# Designing a minibinder against an LTD domain-containing protein

The target is an LTD domain-containing protein from a marine sediment metagenome, possibly a single domain of it: MDITKFLALWGAIFSTIAITWNIFRDVNDKGKLKIDAMIGEMVPDHTDKDYLVITITNIGRRPVLVKGWGGMKKKNVKGARGIYIIPRGLPRMLKEGEYHMEFTEDLSIISPELEKIHVWDSTGKEWKVSKKNLKCLFKDVQKINPDKNE

The starting binder has 78 residues: GYDPARNAIDRDDPDYAPLRRAAAELAATMVPDPDRYEVLPARIEVGGRRFYVDFLFEPAEDGEPRSEATAQIILRPA

In silico complex, binder last:
Amino acid sequence: MDITKFLALWGAIFSTIAITWNIFRDVNDKGKLKIDAMIGEMVPDHTDKDYLVITITNIGRRPVLVKGWGGMKKKNVKGARGIYIIPRGLPRMLKEGEYHMEFTEDLSIISPELEKIHVWDSTGKEWKVSKKNLKCLFKDVQKINPDKNE
Amino acid sequence: GYDPARNAIDRDDPDYAPLRRAAAELAATMVPDPDRYEVLPARIEVGGRRFYVDFLFEPAEDGEPRSEATAQIILRPA
């Protein structure tokens, strides 16, 4: 008598755990990119320049075909809003845990009009550099060009 | 994950020039694929400090054989 109720209770508990685990696993079983940006120097020093460098890391569990990156200006700012940066090693497949780096010498992209820096994949999905990271970029660019306060 | 702040160094830092020299020496020992853009990570220790750098090797330019490693490493100025 108590065995039948006991077994039914344990069955319900294990079924709930299994379903919850499967849902959690399915939600996390996808490609996911983390984008980090910095101002960096490249050596050897042929010309002493500062570069905008982004690192694209697949922190998800599925491969991602990364197609491009660039910037977007704020809406209602004068001129074209899109900033395309010619890639050096994209398109590129990133497997789980792999990373790739892109760079540009054009620091003018880091301006008060900039809304975002983003990367897009083969499915059209977009990932962005965080707002905190963008603030750091603005500070770093100001250190390099203090007389150009725009 | 990747943390670019761990590579921060001022140009006035006494380890800056030694770091650049150590990086150049290390890059000279690498043999990247001449036909591809490659990013190769490395660790360099200078003055008891550890730096995690990335060597960027661009493909050989059209019509030019790659005769030496052309590496660029990324250092974050503080």
């Amino acid at each position: 008598m108590d065995i039948t109720k006991f077994l039914a209770l344990w069955g319900a508990i294990f079924s709930t755990i299994a379903i919850t685990w499967n849902i959690f696993r399915d939600v996390n079983d996808k490609g996911k990119l983390k984008i980090d940006a910095m101002i960096g120097e490249m050596v050897p020093d042929h010309t002493d320049k500062d570069y905008l460098v982004i690192t694209i890391t697949n922190i998800g569990r599925r491969p991602v075909l990364v197609k491009g990156w660039g910037g977007m200006k704020k809406k209602n700012v004068k001129g074209a809003r899109g900033i395309y940066i010619i890639p050096r090693g994209l398109p590129r497949m990133l497997k789980e845990g792999e990373y790739h780096m892109e760079f540009t010498e054009d620091l003018s992209i880091i301006s008060p009009e900039l809304e975002k820096i983003h990367v897009w994949d083969s499915t059209g999905k977009e990932w962005k550099v965080s707002k905190k990271n963008l603030k750091c970029l603005f500070k770093d660019v100001q250190k390099i060009n203090p007389d150009k306060n725009e | 994950g990747y943390d670019p702040a761990r590579n921060a160094i001022d140009r006035d830092d006494p380890d800056y020039a030694p770091l650049r020299r150590a990086a150049a020496e290390l890059a000279a020992t690498m043999v990247p694929d001449p036909d591809r853009y490659e990013v190769l990570p490395a660790r360099i220790e200078v003055g008891g400090r550890r730096f995690y750098v990335d060597f960027l090797f661009e493909p050989a330019e059209d019509g030019e054989p790659r005769s030496e490693a052309t590496a660029q490493i990324i250092l974050r100025p503080a």

The site lies largely on the target's β-strands, in the stretches Met38–Val43, Tyr51–Thr57 and Gly97–Phe103, bordered by loops and a helix near the C-terminus. All structures and changes in binding described here are computed, not measured.

Each variant is compared with the template, the best design so far. The first template is the starting binder, for which no reliable bound arrangement is predicted.

## R11Y, Y37N, L75K and R76H

Given R11Y, Y37N, L75K and R76H, the variant is expected to fall short of the template in binding. Two loop positions and two in the binder's third strand change. Neither design docks convincingly, so contacts cannot explain the difference.

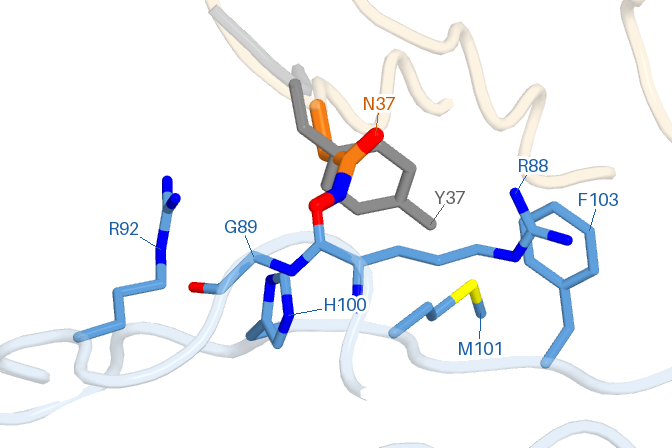
Y37N near target Arg88, Arg92 and His100, with the old side chain gray, the new one orange and target residues blue. These views use one predicted model apiece and draw its polar contacts as dashes; the text goes by what most predictions agree on, which may be fewer bonds.

## Y2E, E58L, A71S and L75M

With Y2E, E58L, A71S and L75M installed, the design is predicted to be an inferior binder. The N-terminal loop gains an acid and the second strand loses one, but there is still no dependable interface to interpret.

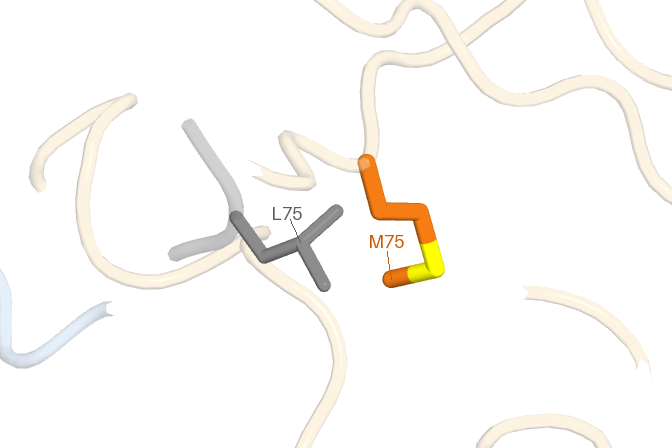
L75M, with the old binder laid onto the new pose and no target residue close enough to draw.

## L56A, I74V, R76E and A78G

From what the model says, combining L56A, I74V, R76E and A78G likely diminishes binding. Three side chains shrink and a charge reverses on the third strand. The binder's placement remains uncertain.

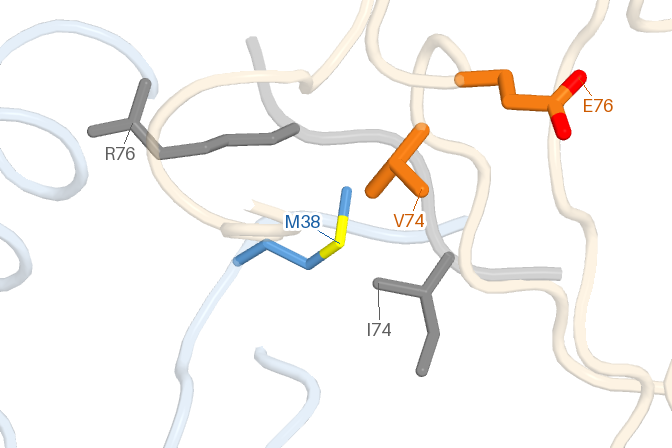
I74V and R76E near target Met38, with the old binder laid onto the new pose.

## Y2I, R11M, E58L and A71R

When Y2I, R11M, E58L and A71R are introduced, the complex is predicted to be weaker. Greasy side chains replace two charged ones, again without a defined binding mode. The starting binder remains the template.

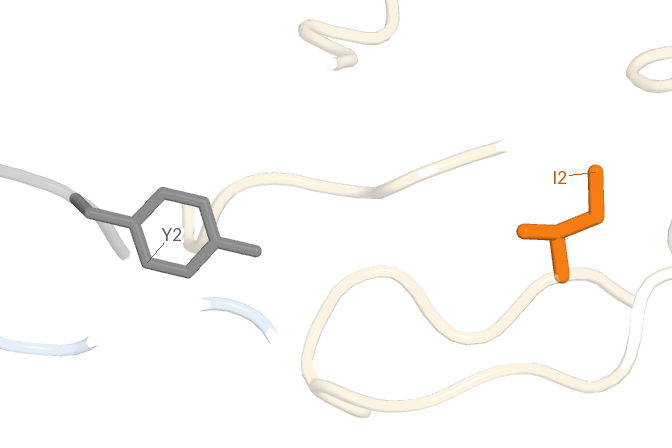
Y2I, with the old binder laid onto the new pose and no target residue within drawing range.

## I73G

The predicted binding outcome for I73G is a gain. A credible complex appears, in which Gly73, on the binder's third strand, forms a backbone-to-backbone hydrogen bond with target Val43. Removing the branched side chain plausibly lets the two main chains approach and pair. This variant becomes the template.

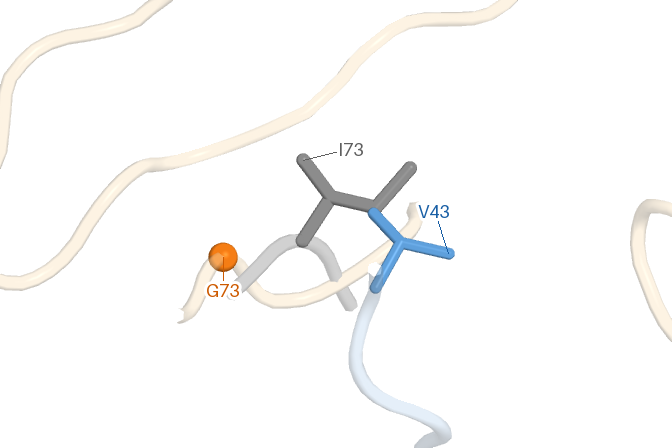
I73G beside target Val43.

## D3Y, R6P, A23V and Q72R

With D3Y, R6P, A23V and Q72R, engagement with the target likely intensifies. The binder's Gln72 only grazed the target, whereas Arg72 rests against target Met42, Val43 and Pro44. In the binder's helix, Val23 covers target Val43, as alanine did. Tyr3 gives up the aspartate's salt bridge to target Lys143 and merely brushes target Tyr99, while position 6 has no consistent partner before or after.

The binder also shifts. Its Tyr16 switches a hydrogen bond from target Asp48 to Glu41, and its Arg20 gains a salt bridge with that glutamate and packing on target Val43. Credit cannot be divided among the mutations, and all four are carried forward.

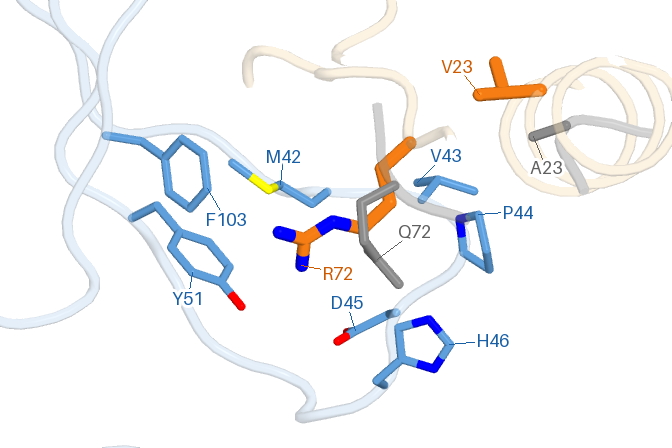
Q72R and A23V near target Met42, Val43 and Pro44.

## Y3W, R20N, V23W and Y37D

Given Y3W, R20N, V23W and Y37D, the variant is expected to fall far short of the template, and it no longer docks reliably. The binder's Tyr37, in a loop, had packed on target Arg88, Gly89 and His100 and hydrogen-bonded to the backbone of target Met101. Aspartate lacks that reach and flat surface. Asn20 cannot form a salt bridge, and Trp23 may crowd target Val43. Any of these could contribute.

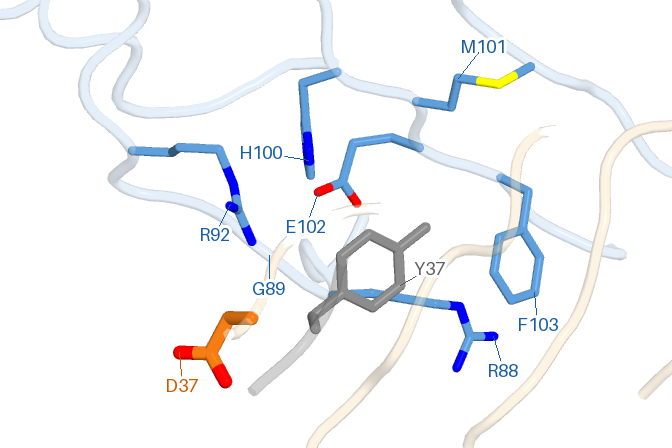
Y37D near target Arg88, His100 and Met101, with the variant laid onto the earlier pose.

## R72Q and L75I

With R72Q and L75I installed, the design is predicted to be a far inferior binder, with no settled position. Reverting Arg72 probably sacrifices its packing along target Met42 to Pro44. The binder's Leu75 had paired its backbone with target Glu41 and touched target Val43, roles that isoleucine could in principle fill. The two effects are not separated here.

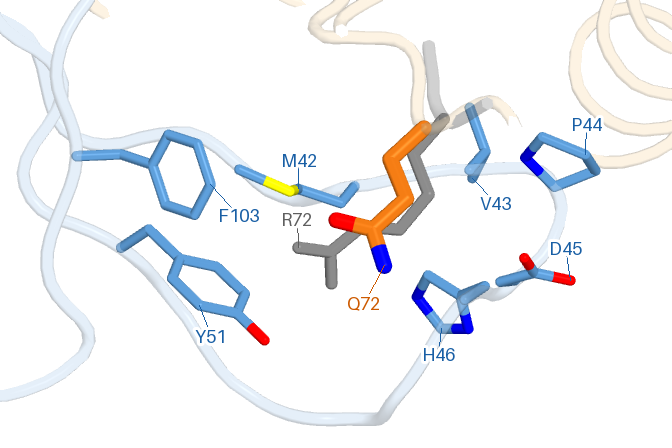
R72Q near target Met42, Val43 and Pro44.

## Y3A and L56N

From what the model says, Y3A with L56N likely diminishes binding sharply, leaving no trustworthy complex. The binder's Tyr3 made only slight contact, but Leu56, on its second strand, sat on target Met42, Met101 and Phe103. Placing a polar amide on that hydrophobic patch is the likelier cause.

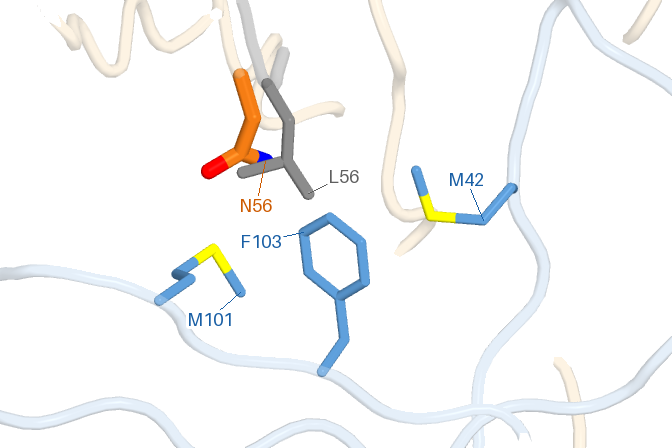
L56N facing target Met42, Met101 and Phe103.

## Y16L, A24T, L56K and I74V

When Y16L, A24T, L56K and I74V are introduced, the predicted complex is much weaker and loses its defined geometry. Lys56 would bring a charge to the same hydrophobic patch, and Leu16 cannot hydrogen-bond to target Glu41. The other changes look milder: Ala24 hardly reached target Val43, and Val74 only shortens a side chain that lay on target Val53 and Met101.

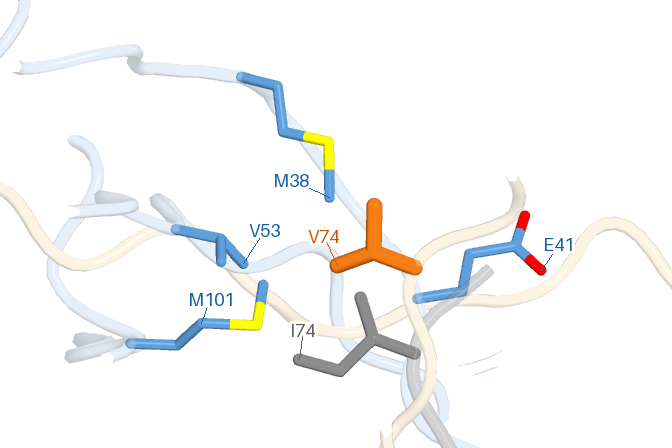
I74V near target Val53 and Met101, with the variant laid onto the earlier pose.

## Y37L and E38D

The predicted binding outcome for Y37L with E38D is a heavy loss, with no secure docking. The binder's Glu38 scarcely met target Arg92, so suspicion falls on Tyr37. Leucine is hydrophobic but has neither ring nor hydroxyl, which suggests that this pocket needs more than grease.

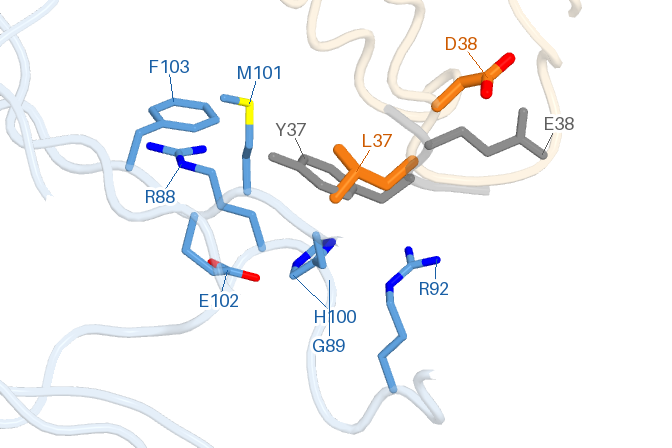
Y37L and E38D near target Arg88, Arg92, His100 and Met101.

## V23L, D54L, E58W and G73S

With V23L, D54L, E58W and G73S, engagement likely fades steeply, and the binding mode dissolves. Leu54 forfeits a hydrogen bond to target Tyr99, and Trp58 a salt bridge to target Arg88. Ser73 restores a side chain where glycine had seemed to make room, and Leu23 adds bulk by target Val43. No single cause can be assigned, and the template stands.

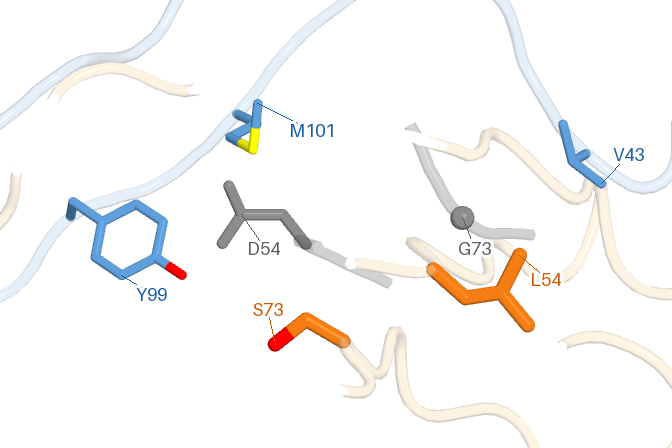
G73S and D54L near target Val43, Tyr99 and Met101, with the variant laid onto the earlier pose.

## D54N and P77R

Given D54N and P77R, the variant is expected to surpass the template. Asn54 keeps the aspartate's hydrogen bond to target Tyr99 and its packing on target Tyr99 and Met101, so a charge seems unnecessary there.

The visible change is just beyond the binder's third strand. Pro77 leaned on target Glu41, but proline has no backbone NH to donate. Arg77 pairs its backbone with target Ile39, packs on target Ile39 and Ile144, and forms a salt bridge with target Asp50. This probably drives the gain, although it is not tested alone. Elsewhere, the binder's Tyr2 gains packing on target Ile59 and Gly97. Both mutations enter the template.

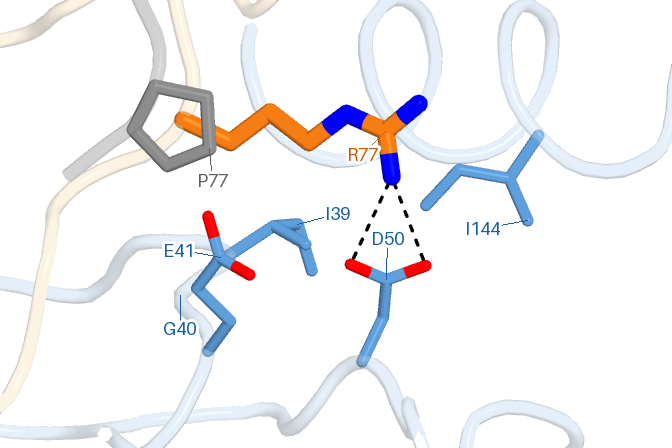
P77R among target Ile39, Glu41, Asp50 and Ile144.

## Y2R, Y3T, I74F and R76W

With Y2R, Y3T, I74F and R76W installed, the design is predicted to be a much poorer binder, although it stays docked. Phe74 extends its packing to target Met38, Tyr51 and Phe103, and Trp76 adds a hydrogen bond to target Asp140. However, Arg2 loses the tyrosine's hold on target Thr57, Ile59 and Gly97, and Thr3 leaves target Thr55 and Tyr99. The binder's Tyr37 also loses a hydrogen bond to target Arg92. The N-terminal losses may outweigh the additions, or the larger rings may disturb the fit.

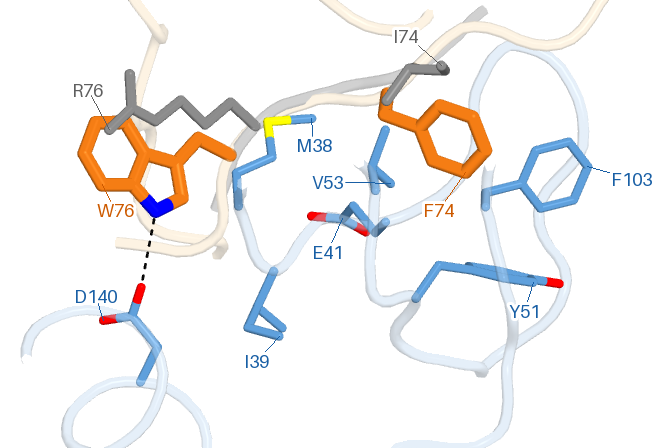
I74F and R76W near target Met38, Tyr51, Phe103 and Asp140.

## Y2W, R20L, L75R and R77Y

From what the model says, the combination of Y2W, R20L, L75R and R77Y likely diminishes binding greatly, and no firm placement survives. Leu20 and Tyr77 cannot keep the salt bridges to target Glu41 and Asp50. Arg75 puts a charge where leucine covered target Val43, and Trp2 enlarges the ring beside target Ile59. Their shares of the loss are unknown.

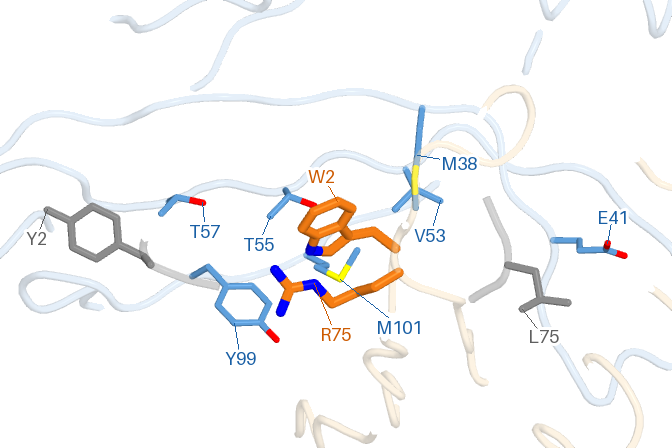
Y2W and L75R near target Glu41, Thr57 and Tyr99, with the variant laid onto the earlier pose.

## Y3H, L56I, I74V and L75I

When Y3H, L56I, I74V and L75I are introduced, the complex is predicted to be tighter. His3 still touches target Tyr99. Ile56 stays on target Met42 and Phe103, and Val74 on target Met42 and Val53, though both leave target Met101. Ile75 preserves the leucine's contacts.

The contacts therefore do not explain the gain. One possibility is that added β-branching at 56 and 75 steadies the binder's strands. I74V and L75I both appeared in unfavorable variants, so their companions or the earlier templates probably mattered. All four mutations are retained.

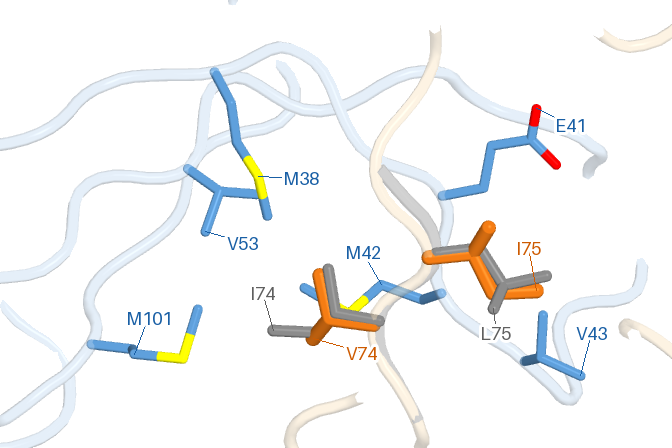
I74V and L75I near target Glu41, Met42, Val43 and Val53.

## Y2K

The predicted binding outcome for Y2K is a loss. The binder's Tyr2 packs on target Thr57 and Ile59, whereas lysine finds no lasting partner, much as arginine did. This isolated change suggests that the ring suits this uncharged surface better than a flexible cation does. Tyr2 stays.

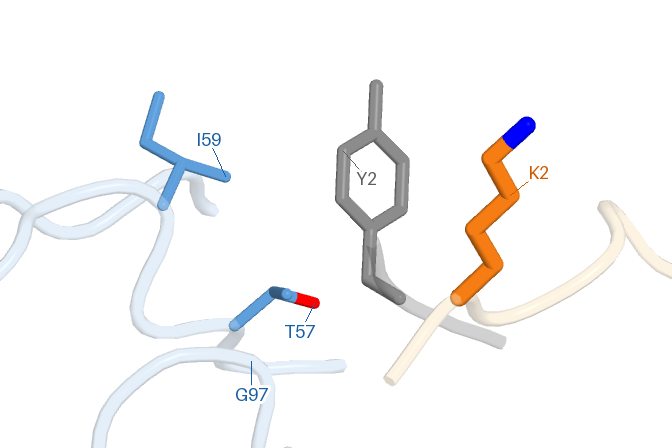
Y2K near target Thr57, Ile59 and Gly97.

## The resulting design

The best design is the variant that adds Y3H, L56I, I74V and L75I to the earlier retained mutations. It has a confidently modelled interface and is predicted to bind far better than the starting binder.

Its sequence is: GYHPAPNAIDRDDPDYAPLRRAVAELAATMVPDPDRYEVLPARIEVGGRRFYVNFIFEPAEDGEPRSEATARGVIRRA

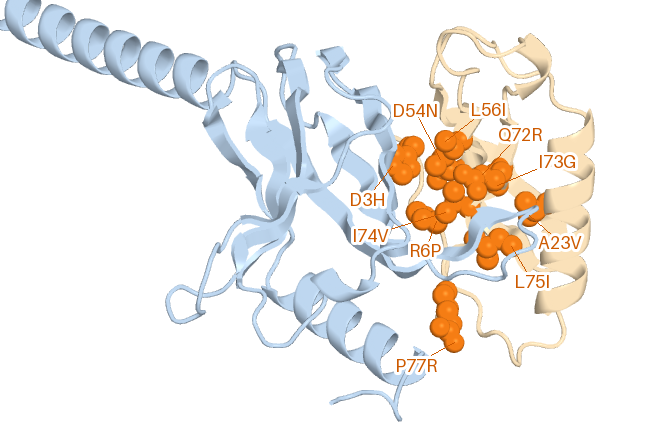
The complex, with the target pale blue, the binder pale orange and side chains that differ from the start as orange spheres.

## What the target wants

The predictions favor a binder strand paired with the target's, through backbone hydrogen bonds from binder positions 73, 75 and 77 to target Val43, Glu41 and Ile39. Glycine at 73 has the clearest support. Aliphatic side chains at 23, 56, 74 and 75 suit the target's hydrophobic surface around Met42, Val43, Val53 and Phe103.

Around this core, the models favor tyrosine at binder positions 2 and 37, a hydrogen-bonding residue at 54 for target Tyr99, and arginine at 72 for packing. Charges are complementary: binder Arg11, Arg20 and Arg77 meet the acidic pair of target Glu41 and Asp50, while binder Glu58 meets target Arg88.

The predictions argue against a bulky residue at 73, a polar or charged one at 56, a cation at 2, and removal of Tyr37 or the salt bridges. Except at 2 and 73, these preferences are inferred from mutations made together.